The target is an SRPBCC family protein from Flavobacteriales.

Target sequence: MKITREIESLENSIKSLINFFEEIKNYKKIFDEDITSFEVLNENTFRLKIGSFPNISLTHKKTSNNSFSLKSNSDNFDFEIHINLSEINMSSTKCQIIFNGNFSTMIEMMAKKPLENFLTNISKKIEGLVLIN

Starting binder sequence: SNAAEAVLKNPLAKALLIEAVGEHLIPAFEKAAENGDDLSEAEKILKKKFPGFSDEDIKIIARHLYRRWLREKKKLEKKQQ

Predicted complex (target, then binder):
């Protein structure tokens, strides 16, 4: 399963967005509406808690100068989130968000709408960012 | 009872719940559909995987996922017609 969301134009420079996504503490601002708590575990790993649901631990990696990945690192979950930035001009940036998961057909059909809603929520949070250039 | 609702209203948690147990739940849902919506097998699978949830929360989650599975199964059958 692969779900893609594109933000055609963010009113932030690519440099400010790269600095934002490099800092794992900032992902709290991205996931704010989807979690009950956010915890940094080490230099590249953070954990999301949603009530009594098992903790969701994510490993952060800078995959290129302008690309980042969040990979699940728990036994229960196998997914990745990719964030890819492309410069439009000095003050604006295109952002692509990709969710990847290995789902069977019926599981994909059952999970697709929830995942689309999740990516929409993340996209709205990223669109709302006001960063210092 | 708040625990089940918190998970089911959270899009990421719901999707990951489906990922974690969906393949194991489908055979139990098929049996339930043949046996008057008896979700006892689905509840056992969910309790084993998520022992931190109360029995009441497990019942709420099982029913929610079963109804979701029924809807998606019906959609799949219509596409094949």

All structures and binding effects described here are computed, not measured, and may be mistaken.

## Round 1: Position 12

Changing the binder's leucine 12 to arginine makes computed binding go down sharply. In the starting design, Leu12 sits on helix 2 against the target's Ile56 and Phe118. With arginine, the binder has no reliably predicted placement, so its new contacts cannot be read. The likely difficulty is the cost of burying a charged group among hydrophobic side chains. The starting design remains the incumbent, the best design so far.

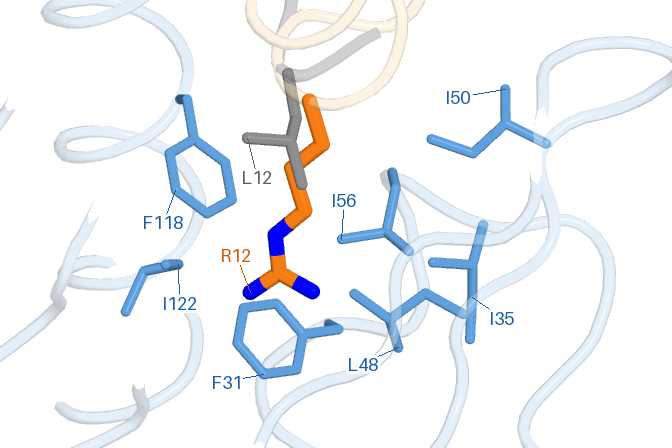
Leucine 12 to arginine, overlaid on the earlier design's pose, with the old side chain in gray, the new one in orange and target residues, including Ile56 and Phe118, in blue. Only one of the repeated predictions is pictured each time, with dashes for its possible hydrogen bonds; the text counts only contacts that most of the models share.

## Round 2: Position 22

With glycine 22 changed to phenylalanine, the binder is predicted to bind worse. Gly22, on helix 2, only grazes the target's Ile107, whereas the ring lies against Met106, Ile107 and Met110. Other contacts shift, and the losses include those of the binder's Leu16 and Ala20 with the target's Phe79 and Phe77. The added bulk may disturb the seating of the whole helix. Glycine stays.

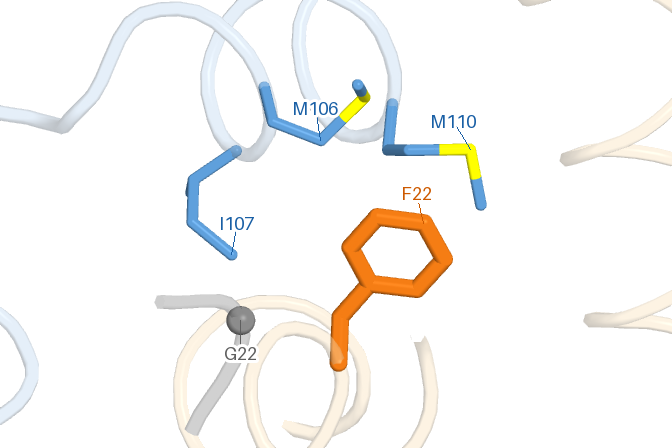
Glycine 22 to phenylalanine, beside the target's Met106, Ile107 and Met110.

## Round 3: Positions 12 and 40

Two changes, leucine 12 to phenylalanine and serine 40 to threonine, give a design that ranks better. Phe12 keeps leucine's contacts with the target's Ile56 and Phe118 and also reaches Phe31 and Phe79. Position 40, on helix 3, has no lasting contact with the target before or after. A larger nonpolar side chain filling an aromatic pocket is the plausible explanation, although the changes are not tested separately. Both pass into the new incumbent.

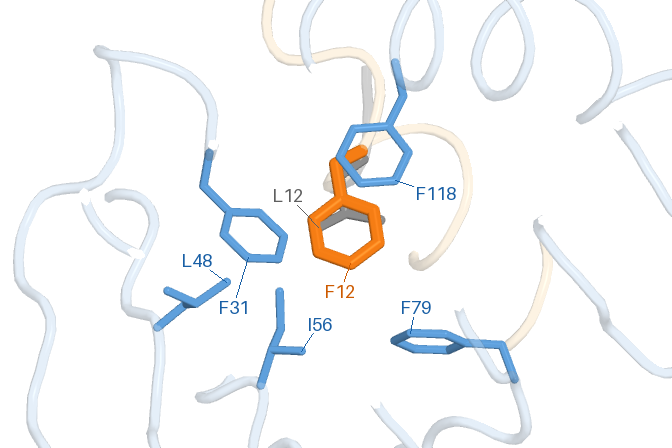
Leucine 12 to phenylalanine, among the target's Phe31, Ile56, Phe79 and Phe118.

## Round 4: Position 72

The change of glutamate 72 to proline ranks far worse. Glu72, on helix 4, rests against the target's Met109 and Met110, and proline retains only Met109. Proline also lacks the backbone NH needed for helical hydrogen bonding, so distortion of the helix may matter more than the missing contact. The incumbent is unchanged.

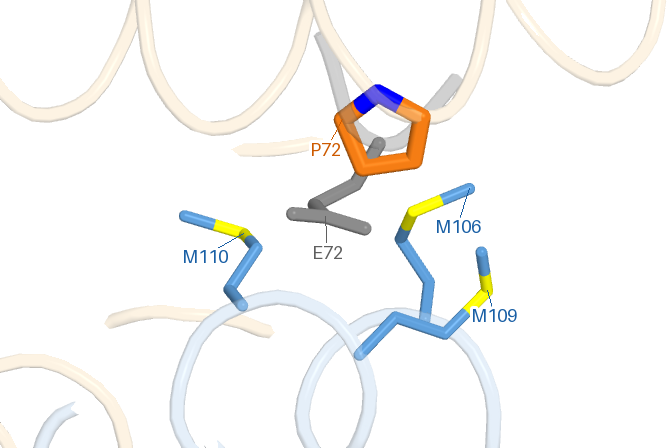
Glutamate 72 to proline, near the target's Met106, Met109 and Met110.

## Round 5: Position 20

Changing alanine 20 to glycine leaves computed binding about level. The methyl group of Ala20, on helix 2, touches the target's Phe77, while glycine only brushes Phe77 and Asn76. Meanwhile, the binder's Ile26 gains contact with the target's Ile107. The methyl group appears to contribute little, but removing it brings no advantage, and alanine is kept.

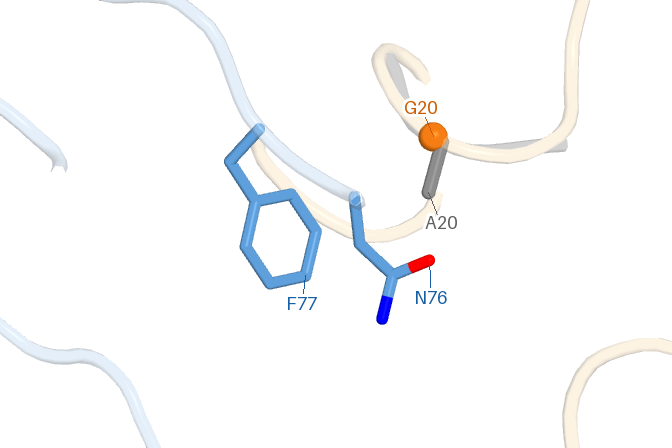
Alanine 20 to glycine, next to the target's Asn76 and Phe77.

## Round 6: Positions 20 and 49

When alanine 20 to glutamate is combined with lysine 49 to serine, the binder is predicted to bind much worse. Glu20 gives up the contact with the target's Phe77, and Ser49, on helix 3, loses lysine's hydrogen bond to the target's Asn76. The binder's Leu16 also parts from Phe79, and its Glu19 no longer bonds to the backbone of Asp78.

Because glycine is tolerated at position 20, losing the methyl group is unlikely to explain the result. The size or charge of glutamate, the loss of lysine, or both could be responsible. Neither change is kept.

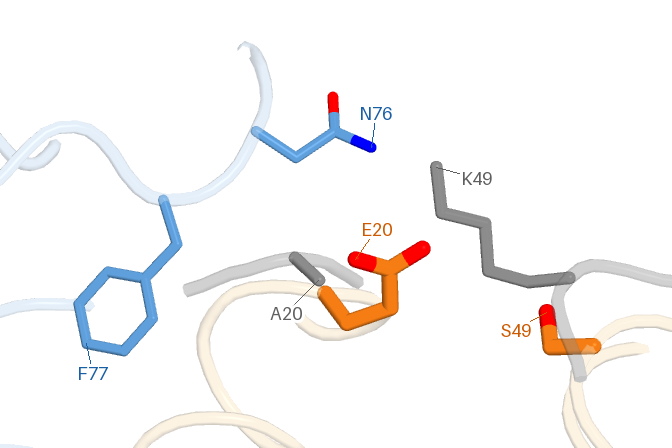
Alanine 20 to glutamate and lysine 49 to serine, with the target's Asn76 and Phe77.

## Round 7: Position 50

The binder ranks about the same after the change of phenylalanine 50 to tyrosine. This loop residue continues to lie against the target's Pro54 and now meets the target's Phe53 as well. Elsewhere, the binder's Asn10 gains a hydrogen bond to Asp34, and its Phe12 loses contact with Ile56. Either ring seems to suit the site, and the incumbent stands.

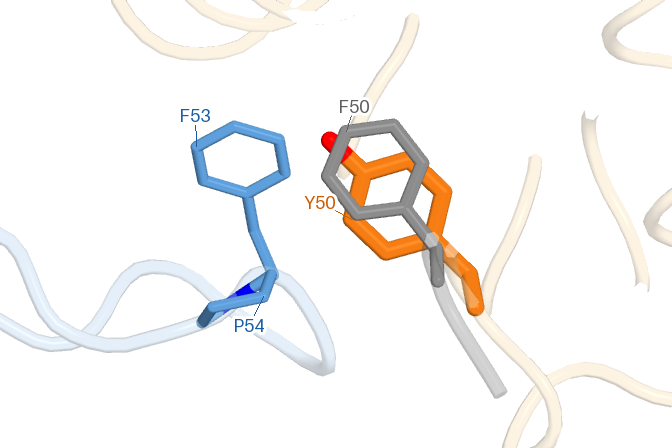
Phenylalanine 50 to tyrosine, beside the target's Phe53 and Pro54.

## Round 8: Position 53

Computed binding goes down when the binder's phenylalanine 53 is changed to valine. In the incumbent, this loop residue covers the target's Ser52 and the target's own Phe53. Valine makes only glancing contact with Ser52, and is probably too short to replace the ring's broad surface. Phenylalanine is retained.

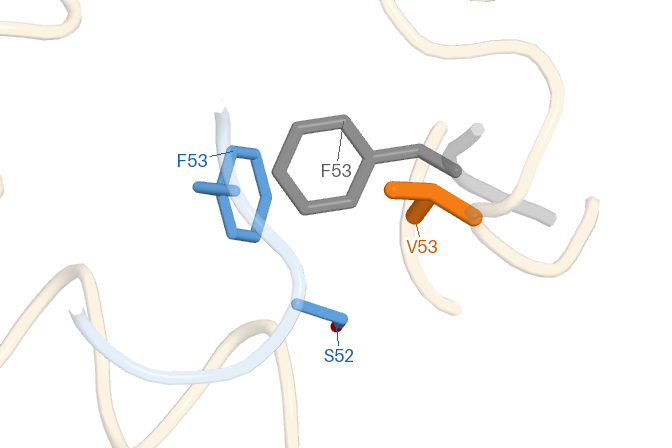
The binder's phenylalanine 53 to valine, facing the target's Ser52 and Phe53.

## Round 9: Position 19

With glutamate 19 changed to isoleucine, the design is predicted to bind better. Glu19, on helix 2, contacts the target's Phe77, Asp78 and Phe103 and forms a hydrogen bond to the Asp78 backbone. Ile19 keeps only the contacts with the two phenylalanines, and the binder's Phe12 slips away from Ile56.

The interface thus has fewer contacts, but apparently better matched ones. A carboxylate between aromatic rings is costly to strip of water, and one beside an aspartate may be repelled. Isoleucine avoids both problems. This design becomes the incumbent.

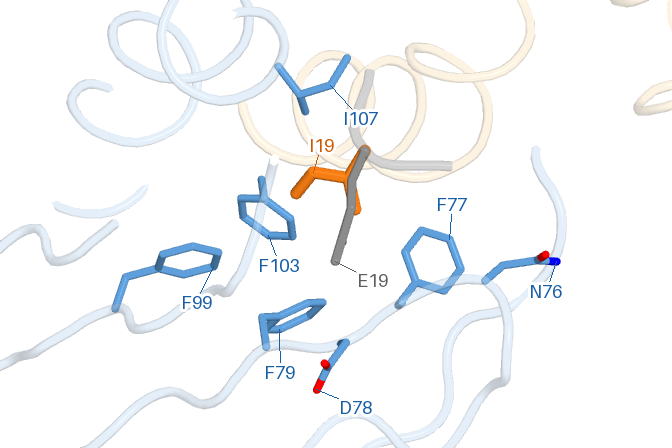
Glutamate 19 to isoleucine, among the target's Phe77, Asp78 and Phe103.

## Round 10: Positions 52 and 69

Glycine 52 to methionine, together with tryptophan 69 to phenylalanine, has little effect on computed binding. Met52 reaches from a loop to the target's Pro54, a contact glycine lacks. On helix 4, Phe69 meets the same target residues as tryptophan, Met106 and Met110. The binder's Ile18 and Ile26 gain contact with Ile107, while its Phe12 loses Phe31. These shifts may offset one another, and neither change is adopted.

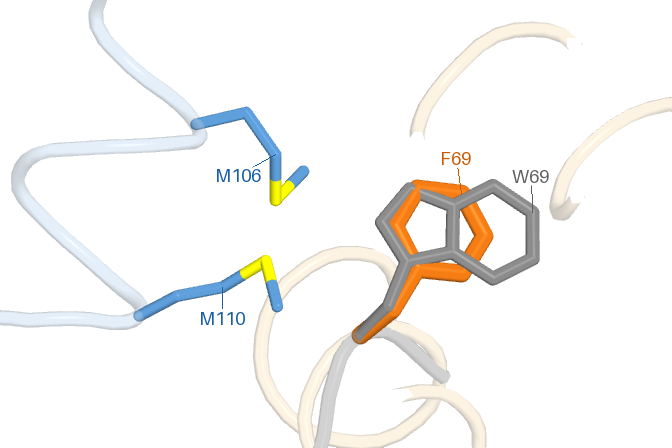
Tryptophan 69 to phenylalanine, against the target's Met106 and Met110.

## Round 11: Positions 3 and 23

A design carrying alanine 3 to methionine and glutamate 23 to alanine ranks roughly level with the incumbent. Met3, on helix 1, turns a faint contact with the target's Ser52 into a fuller one. Ala23, on helix 2, loses glutamate's hydrogen bond to the target's Ser104 and most of its contact with Ile107. Either the effects cancel or both are small. The incumbent holds.

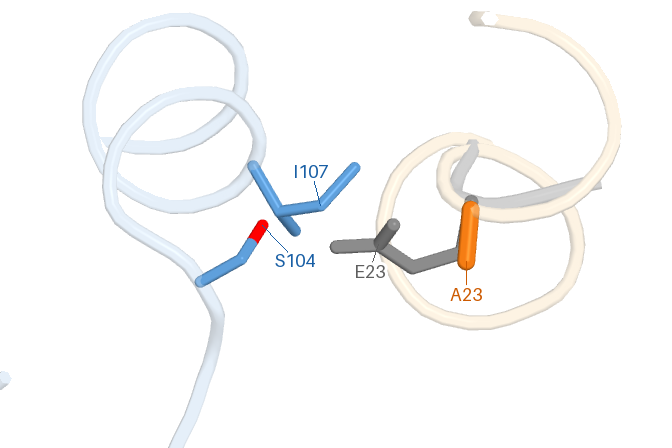
Glutamate 23 to alanine, near the target's Ser104 and Ile107.

## Round 12: Position 72

Glutamate 72 to proline, now made in the incumbent containing Ile19, ranks worse. Proline touches the target's Met106 and Met109, where glutamate touches Met109 and Met110. Exchanging one methionine for another does not obviously explain the decline, which again suggests strain in helix 4. Glutamate stays.

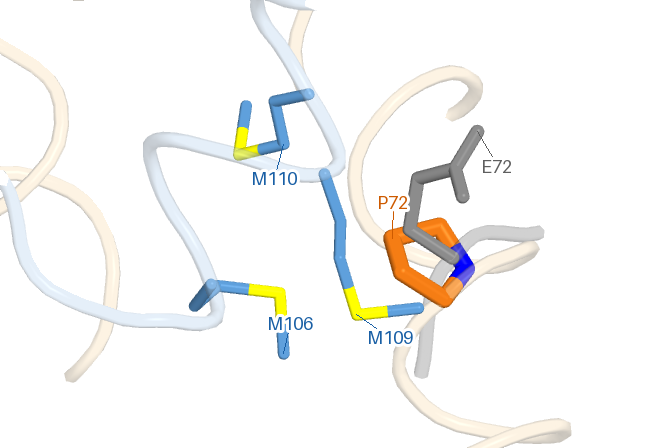
Glutamate 72 to proline, with the target's Met106, Met109 and Met110.

## Round 13: Positions 69 and 72

Pairing tryptophan 69 to phenylalanine with glutamate 72 to proline makes computed binding go down. Phe69 preserves the contacts with the target's Met106 and Met110, while Pro72 again trades Met110 for Met106. The binder's Arg68 also stops resting against Met110. Since proline alone ranks worse, it is the likely cause, and the smaller ring does not rescue it. Both changes are discarded.

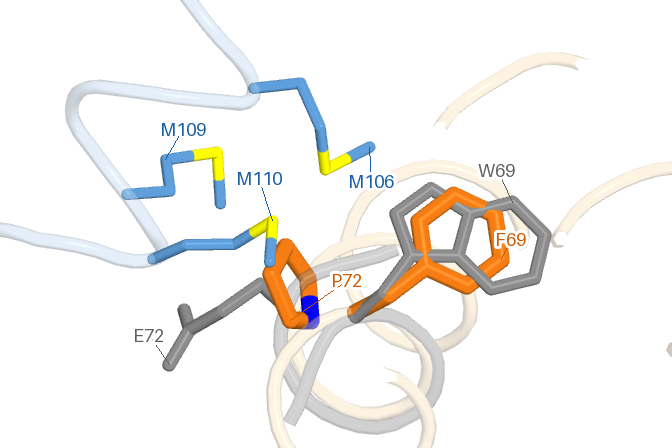
Tryptophan 69 to phenylalanine and glutamate 72 to proline, beside the target's Met106, Met109 and Met110.

## Round 14: Positions 18 and 68

With isoleucine 18 changed to glutamine and arginine 68 to serine, the binder is predicted to bind worse. Ile18, on helix 2, lies against the target's Met110 and Ala111. Glutamine still touches Met110 and forms hydrogen bonds to the backbone of both. On helix 4, Ser68 scarcely reaches Met110, losing arginine's bond to that residue's backbone and its contact with Pro114. The binder's Ile19 also loses the target's Phe77.

The new hydrogen bonds may not repay the lost nonpolar contact, but the two changes cannot be assessed separately. The incumbent remains.

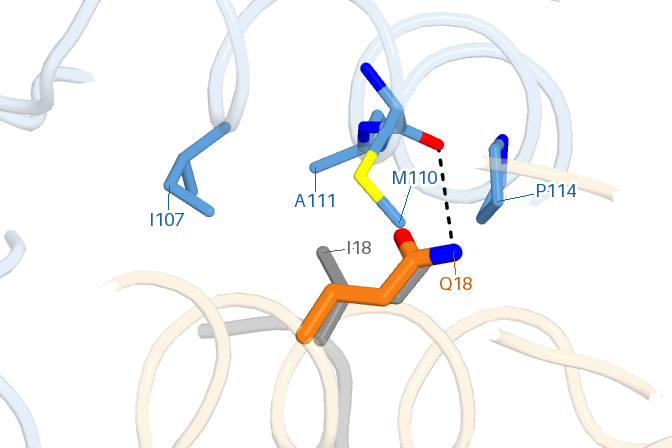
Isoleucine 18 to glutamine, next to the target's Met110 and Ala111.

## Round 15: Position 23

Changing glutamate 23 to lysine leaves the ranking essentially unchanged. Lysine loses the hydrogen bond to the target's Ser104 and only skims Ile107. Here no second change could compensate, so the bond appears to be worth little, perhaps because water serves equally well as a partner. Glu23 is kept.

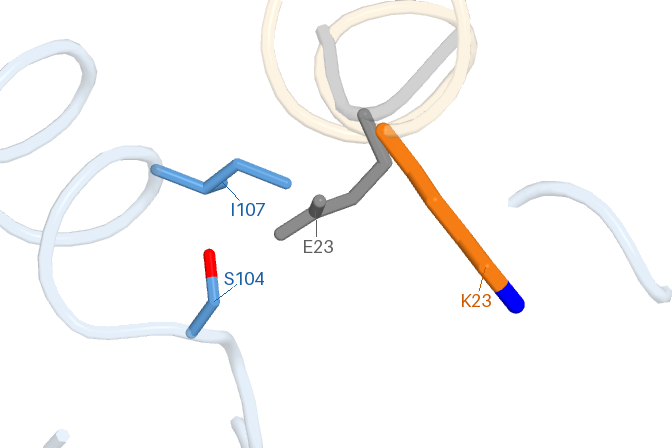
Glutamate 23 to lysine, near the target's Ser104 and Ile107.

## Round 16: Positions 52 and 80

Computed binding holds steady with glycine 52 to methionine and glutamine 80 to lysine. Met52 again reaches the target's Pro54, while position 80, at the end of helix 4, makes no persistent contact in either form. As in round 10, the binder's Phe12 loses the target's Phe31, so the added contact may come at the expense of fit in the pocket. Neither change is carried forward.

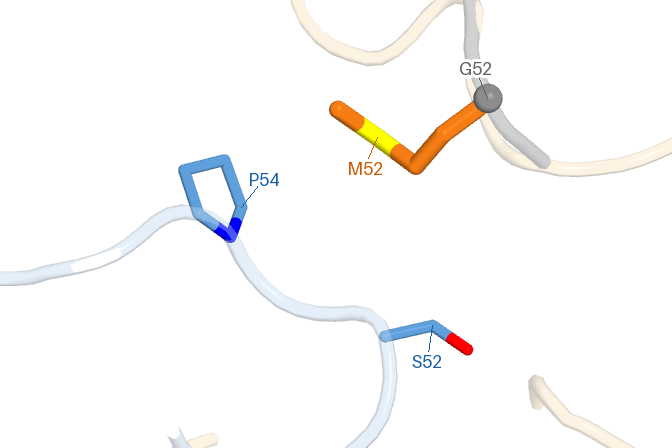
The binder's glycine 52 to methionine, beside the target's Ser52 and Pro54.

## Round 17: Positions 25 and 68

The combination of leucine 25 to valine and arginine 68 to isoleucine is predicted to bind about as well as the incumbent. Neither residue at position 25, on helix 2, engages the target steadily. Ile68 loses the hydrogen bond to the backbone of the target's Met110 and the contact with Pro114, but still rests against Met110. This suggests that the bond is dispensable, at least when nonpolar contact remains. The incumbent stays in place.

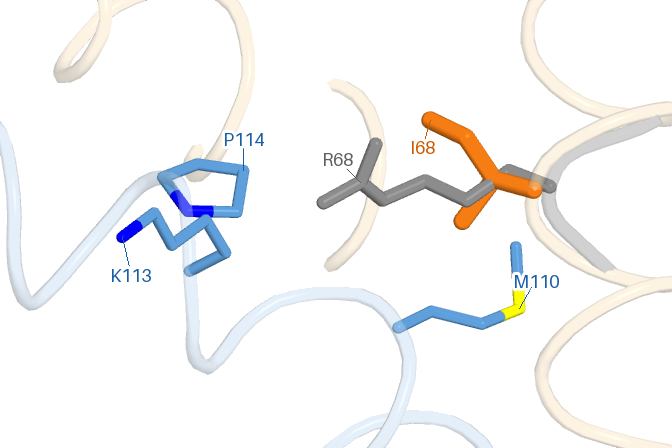
Arginine 68 to isoleucine, with the target's Met110, Lys113 and Pro114.

## Round 18: Position 19

The change of isoleucine 19 to tyrosine ranks worse. Tyrosine keeps the contacts with the target's Phe77 and Phe103, adds Asn76, and restores the hydrogen bond to the Asp78 backbone that glutamate once made. Contacts alone do not explain the decline. Both residues that form this bond rank below isoleucine, which suggests that the site prefers a compact side chain with no polar group to bury. Isoleucine is retained.

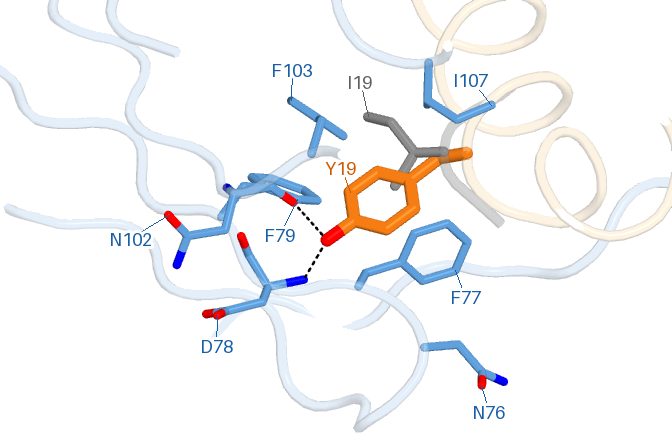
Isoleucine 19 to tyrosine, among the target's Asn76, Phe77, Asp78 and Phe103.

## The final design

The best design overall is the incumbent from round 9. It carries leucine 12 to phenylalanine, serine 40 to threonine and glutamate 19 to isoleucine. It ranks better than the starting design, and its interface is predicted with confidence.

Final binder sequence: SNAAEAVLKNPFAKALLIIAVGEHLIPAFEKAAENGDDLTEAEKILKKKFPGFSDEDIKIIARHLYRRWLREKKKLEKKQQ

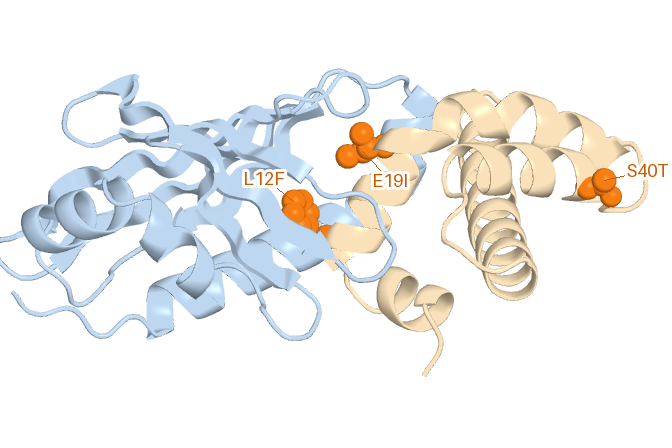
The final complex, with the target in pale blue, the binder in pale orange and the side chains that differ from the start as orange spheres.

## What the target wants

The predictions favor a binder whose helix 2 presents well-fitted nonpolar side chains to the target's aromatic surface. At position 12 they favor phenylalanine, which in the final model sits among the target's Phe31, Ile50, Phe79 and Phe118. At position 19 they favor isoleucine, against Phe77 and Phe103. The binder's Leu16, never varied, lies between them and touches the target's Phe53, Ile56, Phe77 and Phe79. Small residues suit positions 20 and 22.

On one flank, the models support aromatic rings at binder positions 50 and 53, over the target's loop from Ser52 to Pro54. On the other, the binder's Ile18, Arg68, Trp69 and Glu72 gather around the target's Met110. Phenylalanine at 69 and isoleucine at 68 appear tolerable, though both are tested only alongside other changes. The hydrogen bonds from positions 23 and 68 seem optional, while the value of Lys49's bond to the target's Asn76 is unresolved.

The predictions disfavor arginine at 12, glutamate or tyrosine at 19, a bulky ring at 22, valine at 53 and proline at 72. They also disfavor Glu20 paired with Ser49, and Gln18 paired with Ser68. Overall, they reward matching the size and polarity of each site more than adding contacts or hydrogen bonds.